Substitutions in a minibinder against Schistosoma haematobium alpha-soluble NSF attachment protein

A single phenylalanine stands among the alanines, other aliphatic residues and polar side chains of a mostly helical site on the target, alpha-soluble NSF attachment protein from Schistosoma haematobium. The binder is a 65-residue minibinder with two helices. All complexes described here are modeled, and the binding outcomes are predictions drawn from them, not measurements.

Target sequence: MDENEKKARELIAEAQKKNKKGFFSFGLGSFFTFHFSSDKTDEVISLYEKAGNCFKMAHNWTEAGNAFLEAANLSLSQKSKHDAATHYVNASLVFKKDDPKKSIQCLTKAIEIYTEMGRFTIAAKHHMTIAEICEKDLVDIEQAIRHYEQAADYYKGEESSSSAMKCQLAVAQLASQLGQCDKAANLFEEV

Starting design: PTTFEIILALIRAIRDLLTQLEDVEDTSPPGDPDAQRILRRLRRQIRRGLRALRRAVAQYKRENA

The predicted pose of the binder on its target:
């Protein structure tokens, strides 16, 4: 077993142990009151993040993604939206190596969070990443077009005209691959 | 090459130029004179490419009217 992989599994075991203990913490003055310590949960999130980085160094892309995904889910339960979105993106990057569909699922979660936060430029960038995965890894041209179109719309609303143009040209090129030459030609006129 | 193939080649070239433009903007300090020179060159190339693309699209539409 790789030294980095061994360390990562130790971190996961520690995170799981601490997560169970934090779940059953009770206040002394109230028998029916129990709460999760946010300090314990932050520590658990950090352990999953460290484990993800160790798995990444060991080139264990799937386990790296699973670790980052656990960090993301816990961050989301803590209502730390920015941190959760960051961890979803980290998971997506390593999942892309072995499991492009799972990468897209993680990016979709990140986009939902960034859209709720009003961070449309960042959401657009991730739509472009999904579109590139669809185009190159899955060869799902119709899904790729849909994501490039959403990215273009977000970039237009954020007055990022060069990025919007890049997305629109991608849509036109992919439409031509589907045999939609007239649609592609009409799209080129809008650029 | 067909008019449509010319259109596709121009699109690929323009997309590449837009990527280069973004890379320079993302990696350069504000006001860097070397970066500004590169950006001006890239913008000129993009404008020329877009004019060529518009001409090719107009030709494609005449051929298929």
């Amino acid at each position: 077993m790789d030294e980095n992989e061994k360390k990562a599994r130790e971190l996961i075991a520690e995170a799981q142990k601490k997560n169970k203990k934090g779940f059953f913490s009770f206040g002394l003055g109230s028998f029916f009151t129990f709460h999760f310590s946010s300090d314990k949960t932050d520590e658990v999130i950090s352990l999953y993040e460290k484990a993800g980085n160790c798995f990444k160094m060991a080139h264990n892309w799937t386990e790296a993604g699973n670790a980052f995904l656990e960090a993301a889910n816990l961050s989301l339960s803590q209502k730390s939206k920015h941190d959760a979105a960051t961890h979803y993106v980290n998971a997506s990057l390593v999942f892309k190596k072995d499991d492009p569909k799972k990468s897209i699922q993680c990016l979709t979660k990140a986009i939902e969070i960034y859209t709720e936060m009003g961070r449309f430029t960042i959401a657009a960038k991730h739509h472009m990443t999904i579109a590139e995965i669809c185009e190159k890894d899955l060869v799902d041209i119709e899904q790729a077009i849909r994501h490039y179109e959403q990215a273009a719309d977000y970039y237009k609303g954020e007055e990022s005209s060069s990025s919007a143009m890049k997305c629109q040209l991608a849509v036109a090129q992919l439409a031509s691959q589907l045999g939609q030459c007239d649609k592609a030609a009409n799209l080129f006129e809008e650029v | 090459p067909t008019t449509f193939e010319i259109i596709l080649a121009l699109i690929r070239a323009i997309r590449d130029l837009l990527t280069q433009l973004e890379d320079v903007e993302d990696t350069s300090p504000p006001g860097d004179p070397d970066a500004q020179r590169i950006l001006r060159r890239l913008r000129r190339q993009i404008r020329r490419g877009l004019r060529a693309l518009r001409r090719a699209v107009a030709q494609y539409k005449r051929e298929n009217a």

Each candidate is made from, and compared with, the best design so far, called the working design. Initially this is the starting design, which cannot be placed reliably on the target.

With Leu18Ile + Tyr60Lys, the modeled interface is likely worse than that of the starting design. The first substitution moves a side-chain branch closer to the backbone of helix 1, and the second replaces an aromatic ring on helix 2 with a flexible positive side chain. Neither design has a dependable pose, so contacts cannot explain the decline. The starting design is retained.

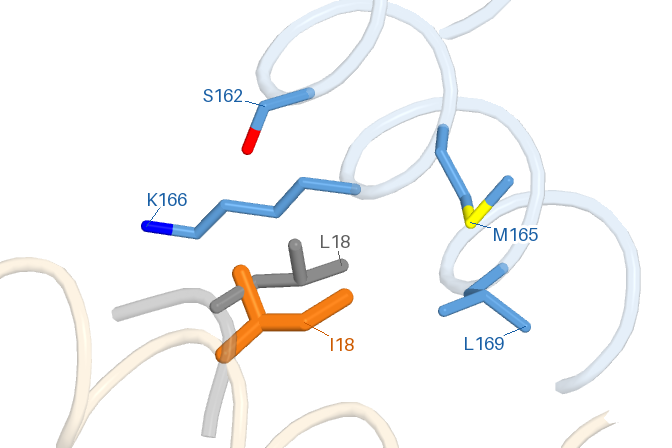
Binder substitution Leu18Ile near target Ser162, Met165, Lys166 and Leu169, with the old side chain gray, the new one orange and target residues blue. Each close-up shows one of several predicted models, with close polar atoms joined by dashes; a bond that most other predictions lack is treated as absent in the text.

The Arg12Glu + Ile14Lys candidate is predicted to leave the binder less able to bind the target. It reverses one charge on helix 1 and introduces another in place of a hydrophobic side chain. Placement remains uncertain, leaving no structural account of the loss, and the pair is dropped.

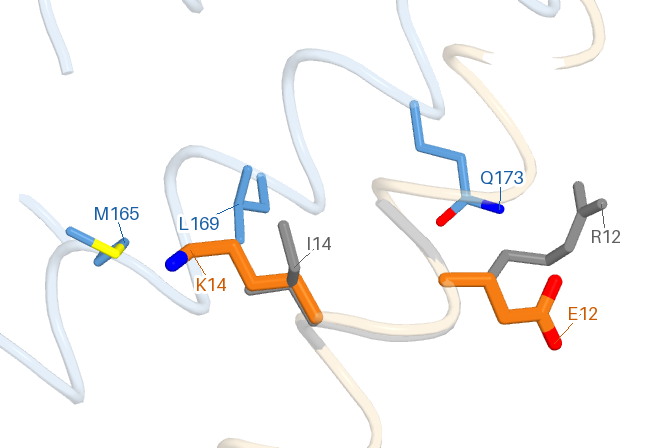
Binder substitutions Arg12Glu + Ile14Lys with target Met165, Leu169 and Gln173.

If the binder acquires Leu18Phe + Tyr60Trp, the complex is expected to be far more stable. A defined pose now appears, with binder Phe18 against target Lys166 and binder Trp60 against target Ala185 and Phe188. The larger side chains plausibly anchor both helices, one on the hydrocarbon stem of the lysine and one on a nonpolar patch. Their contributions cannot be separated, and both enter the working design.

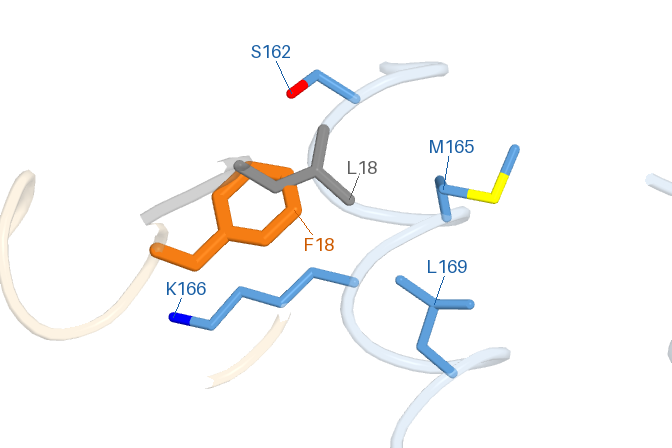
Binder substitution Leu18Phe with target Ser162, Met165, Lys166 and Leu169.

Computed binding for Ile7Phe + Val57Met is essentially unaltered. Binder Ile7 on helix 1 and Val57 on helix 2 both touch target Phe188. Their replacements keep that contact, with Phe7 adding target Ala184 and Ala185, and Met57 adding target Ala185 and Glu189. Further contacts form along helix 1, but binder Phe4 leaves target Phe188 and binder Leu53 leaves target Val191. Gains and losses may cancel, and the working design is unchanged.

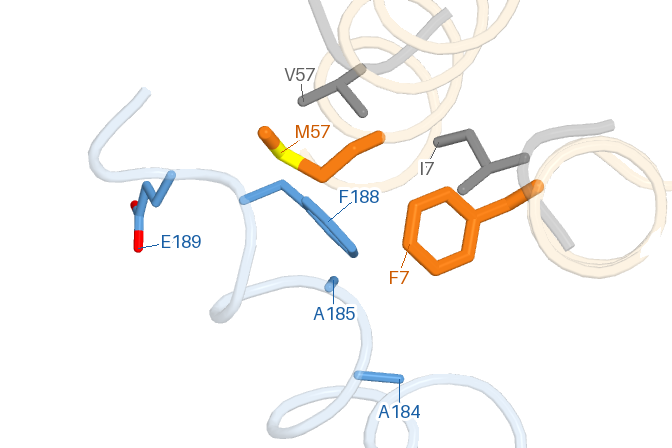
Binder substitutions Ile7Phe + Val57Met with target Ala184, Ala185, Phe188 and Glu189.

For Phe4Asp + Lys61Met, predicted affinity falls sharply relative to the working design. Beforehand, binder Phe4 on helix 1 rests on target Cys181 and Phe188, and binder Lys61 on helix 2 lies against target Glu189. Afterward, no reliable pose remains. A carboxylate probably suits the nonpolar patch poorly, and methionine removes a positive charge beside an acid. Either could contribute, and neither is kept.

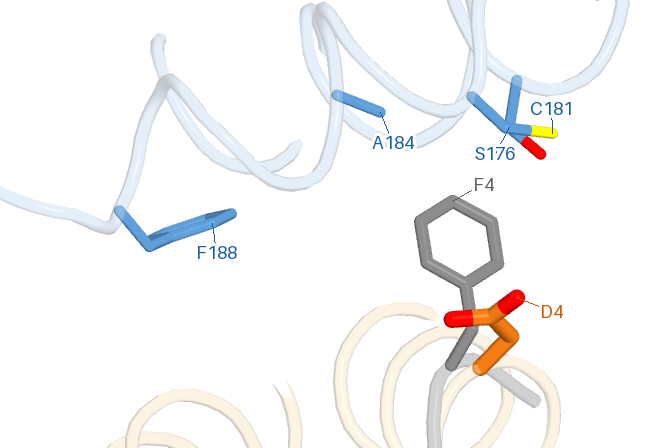
Binder substitution Phe4Asp with target Ser176, Cys181, Ala184 and Phe188.

The modeled interface for Ile7Lys is likely much worse than that of the working design. Binder Ile7 sits against target Phe188, whereas the lysine candidate cannot be placed with confidence. This single substitution suggests that a charge is poorly tolerated in the hydrophobic packing around that ring. Isoleucine stays.

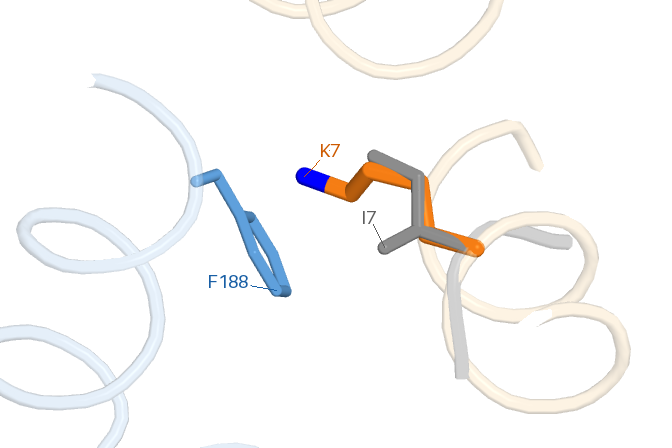
Binder substitution Ile7Lys beside target Phe188, with the candidate laid onto the earlier design's pose.

The Arg12Ile + Val57Ile candidate is predicted to make the binder better able to bind the target. Binder Arg12 only grazes target Gln173, while Ile12 packs against it. On helix 2, Ile57 keeps valine's contact with target Phe188 and also reaches Val191. Elsewhere, binder Phe4 gains target Ala184, while binder Ile14 and Leu53 lose target Leu169 and Val191, respectively. Closer packing by either new isoleucine could explain the gain, and both are carried forward.

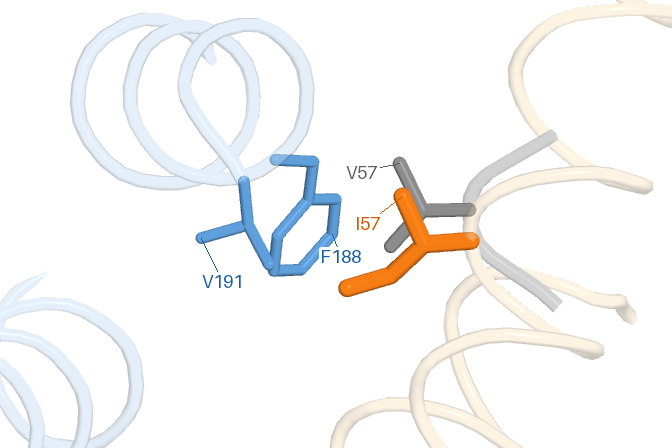
Binder substitution Val57Ile with target Phe188 and Val191.

With Arg54Tyr in the binder, the complex is expected to be about as stable as before. Arg54 on helix 2 has no persistent contact with the target, and the tyrosine reaches target Val191. That added contact, at the very end of the target chain, appears to be worth little, and the substitution is not adopted.

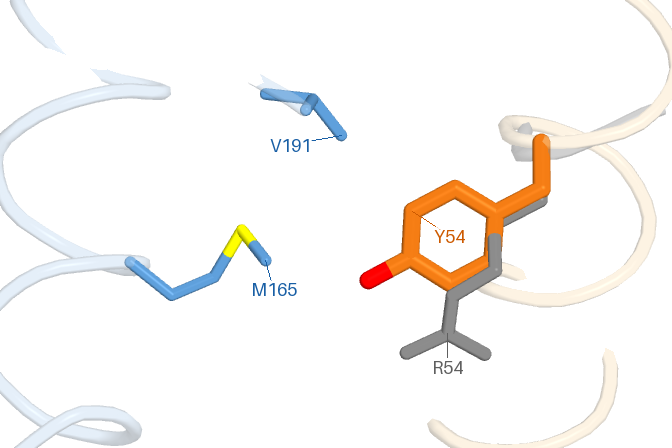
Binder substitution Arg54Tyr with target Met165 and Val191.

Computed binding for Phe18Asp + Leu53Asp is far weaker. At binder position 18, packing against target Lys166 gives way to a salt bridge with the same residue. On helix 2, Leu53 brushes target Leu169, whereas Asp53 finds no lasting partner. The salt bridge apparently cannot repay the exchange of two hydrophobic side chains for acids, which may also destabilize the binder's helices. The pair is discarded.

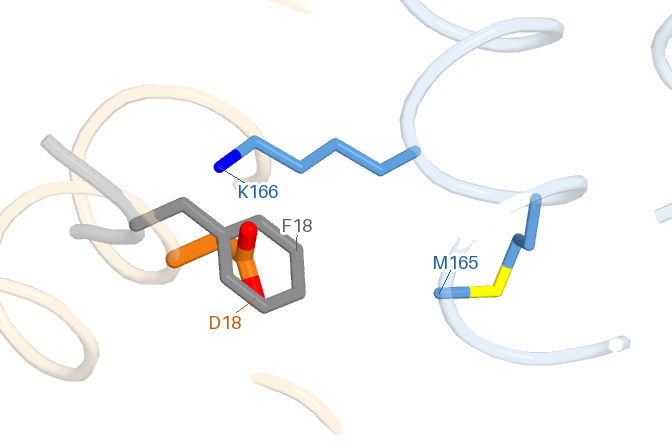
Binder substitution Phe18Asp with target Met165 and Lys166.

For Arg15Gln + Leu53Gln, predicted affinity is greatly decreased. In the working design, Arg15 on helix 1 forms a salt bridge with target Glu135, hydrogen bonds to target Tyr148 and Gln173, and lies along target Leu169, Ala170 and Gln173. Binder Leu53 has only its marginal contact with target Leu169. The candidate has no dependable pose. A shorter, neutral glutamine probably cannot sustain the arginine's network, although polarity at position 53 may share the blame. Both original residues remain.

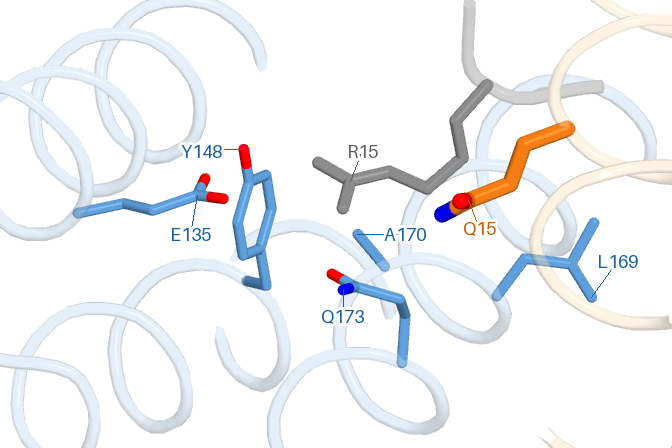
Binder substitution Arg15Gln with target Glu135, Tyr148, Leu169, Ala170 and Gln173.

The modeled interface for Ile7Val + Asp34Ala is likely on a par with that of the working design. Valine preserves the contact of binder position 7 with target Phe188, and position 34 on helix 2 makes no steady target contact in either form. Position 7 thus seems tolerant of different sizes among nonpolar side chains. Neither substitution is taken up.

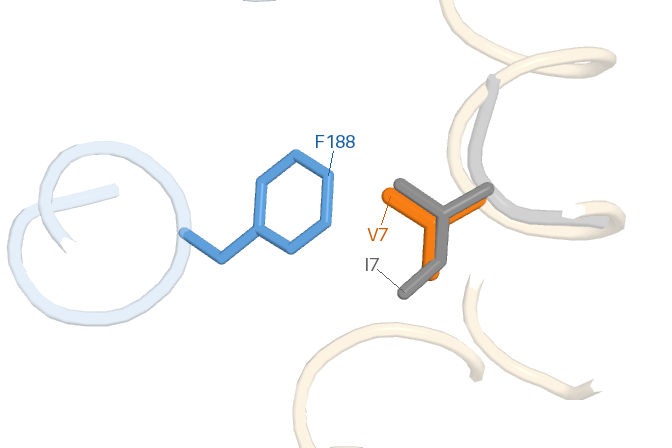
Binder substitution Ile7Val beside target Phe188.

The Ile11Leu candidate is predicted to leave the binder less able to bind. Ile11 on helix 1 contacts target Leu169 and Phe188, and leucine adds Ala172 and Gln173. Other gains include a salt bridge from binder Lys61 to target Glu189. However, binder Phe4 loses target Ala184 and Phe188, and binder Leu8 trades target Ser176 for Gln177. The altered branching may unseat the start of helix 1, at a cost the new contacts do not cover. Ile11 is retained.

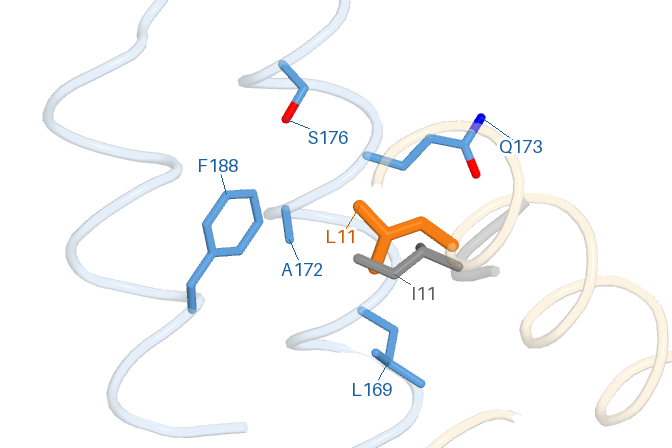
Binder substitution Ile11Leu with target Leu169, Ala172, Gln173, Ser176 and Phe188.

If the binder acquires Phe4Trp, the complex is expected to be more stable. Phe4 contacts target Cys181, Ala184 and Phe188. Tryptophan keeps the first two, leaves Phe188, and adds target Ala185 and Ser176, with a hydrogen bond to the serine. Binder Ile11 gains target Gln173, and binder Ile14 and Phe18 gain target Leu169. In exchange, binder Ile7 and Leu8 lose target Phe188 and Ser176, respectively, and binder Arg15 loses its hydrogen bond to target Tyr148. The indole probably suits this patch by combining a broad nonpolar face with a hydrogen-bond donor. Trp4 joins the working design.

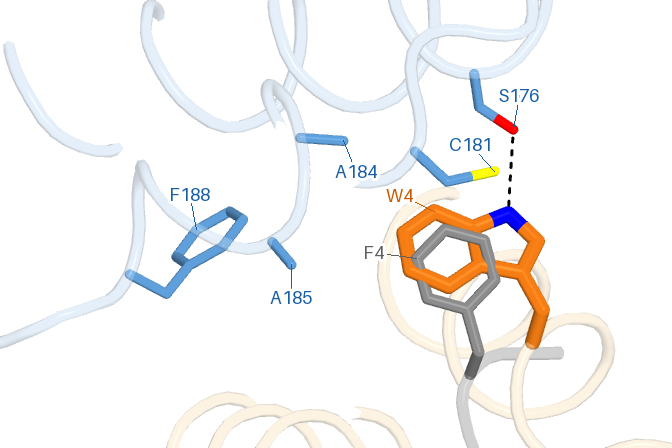
Binder substitution Phe4Trp with target Ser176, Cys181, Ala184, Ala185 and Phe188.

Computed binding for Ile11Leu + Ile57Met is much weaker. Binder position 11 keeps target Gln173 but exchanges Leu169 for Ala172, while position 57 touches target Ala185 and Phe188 both before and after. Binder Trp4 loses its hydrogen bond to target Ser176 and its contact with Ala185. This echoes the disturbance of position 4 by Ile11Leu alone, though methionine may add to the loss. The working design stands.

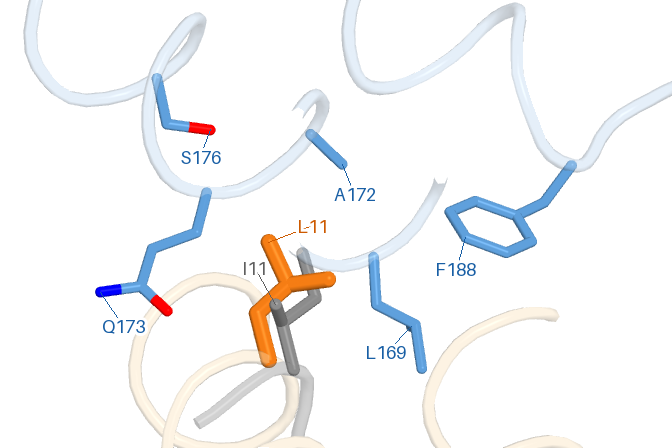
Binder substitution Ile11Leu with target Leu169, Ala172, Gln173, Ser176 and Phe188.

For Glu22Lys + Ile57Val, predicted affinity drops steeply. Glu22 on helix 1 lies against target Lys166 and forms a salt bridge with it, whereas Lys22 hardly reaches it. Shortening binder residue 57 preserves contact with target Phe188 but gives up Ala185. Binder Trp4 also loses packing with target Ser176 and Ala185, and binder Trp60 with target Cys181. Charge repulsion and looser packing are both plausible causes, and the pair is rejected.

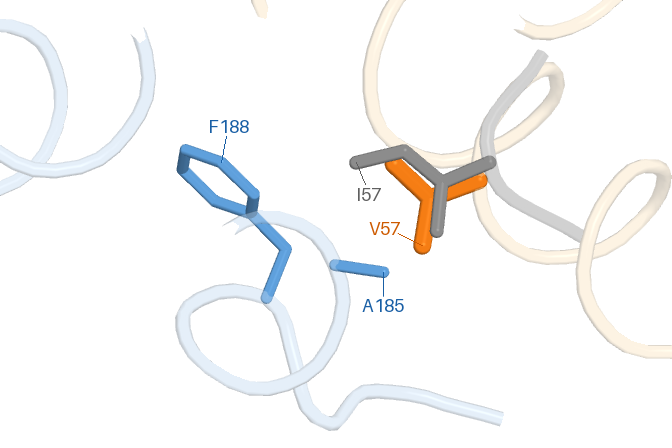
Binder substitution Ile57Val with target Ala185 and Phe188.

The modeled interface for Phe18Asn + Leu53Arg is likely far worse than that of the working design. Binder Phe18 covers target Lys166 and Leu169, while Asn18 holds no steady contact. Binder Leu53 rests on target Phe188, while Arg53 hydrogen bonds to that residue's backbone and lies against target Glu189. The pose shifts: binder Ile7 regains target Phe188, but binder Ile11 loses target Leu169, and binder Trp4 loses target Ala185 and the hydrogen bond to Ser176. The new contacts seem a poor return for the hydrophobic packing given up, and neither substitution is kept.

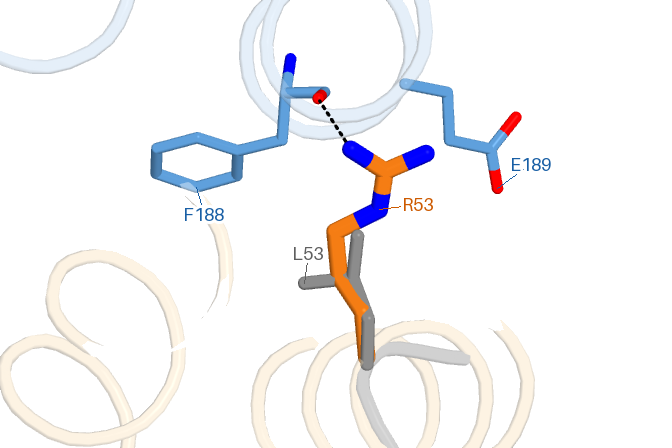
Binder substitution Leu53Arg with target Phe188 and Glu189, the old binder laid onto the new pose.

The best design overall carries Phe4Trp + Arg12Ile + Leu18Phe + Val57Ile + Tyr60Trp. It is predicted to bind far better than the starting design, and its interface is modeled with confidence.

Final design: PTTWEIILALIIAIRDLFTQLEDVEDTSPPGDPDAQRILRRLRRQIRRGLRALRRAIAQWKRENA

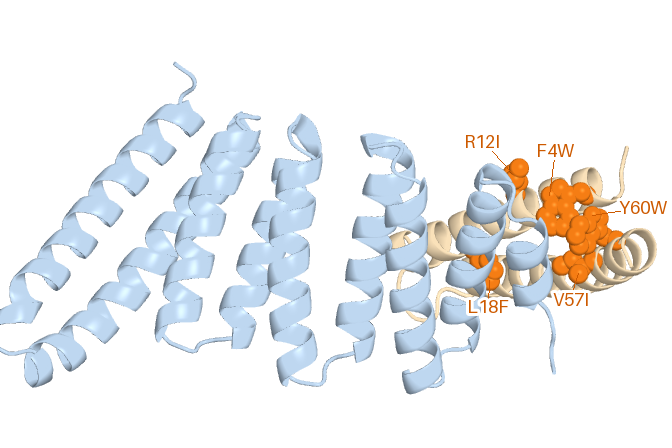
The whole final complex, with the target pale blue, the binder pale orange and side chains that differ from the start as orange spheres.

The predictions favor a binder that covers target Cys181, Ala184, Ala185 and Phe188 with large hydrophobic side chains. Binder Trp4, Leu53, Ile57 and Trp60 fill this role, with Trp4 also hydrogen bonding to target Ser176. Along helix 1, they favor isoleucine at positions 11, 12 and 14 and phenylalanine at 18, facing target Lys166, Leu169 and Gln173. Complementary charges border this core, pairing binder Arg15, Glu22 and Lys61 with target Glu135, Lys166 and Glu189, respectively. The preferences for Trp4 and Ile11 rest on single substitutions, while the others are inferred from pairs and contacts.

The predictions disfavor lysine at binder position 7 and leucine at 11. On the evidence of paired substitutions, they also disfavor an acid at 4, polar or charged residues at 18 and 53, and removal or reversal of the bordering charges. Extra contacts alone do not reliably improve predicted binding, particularly when they come at the expense of packing at binder position 4.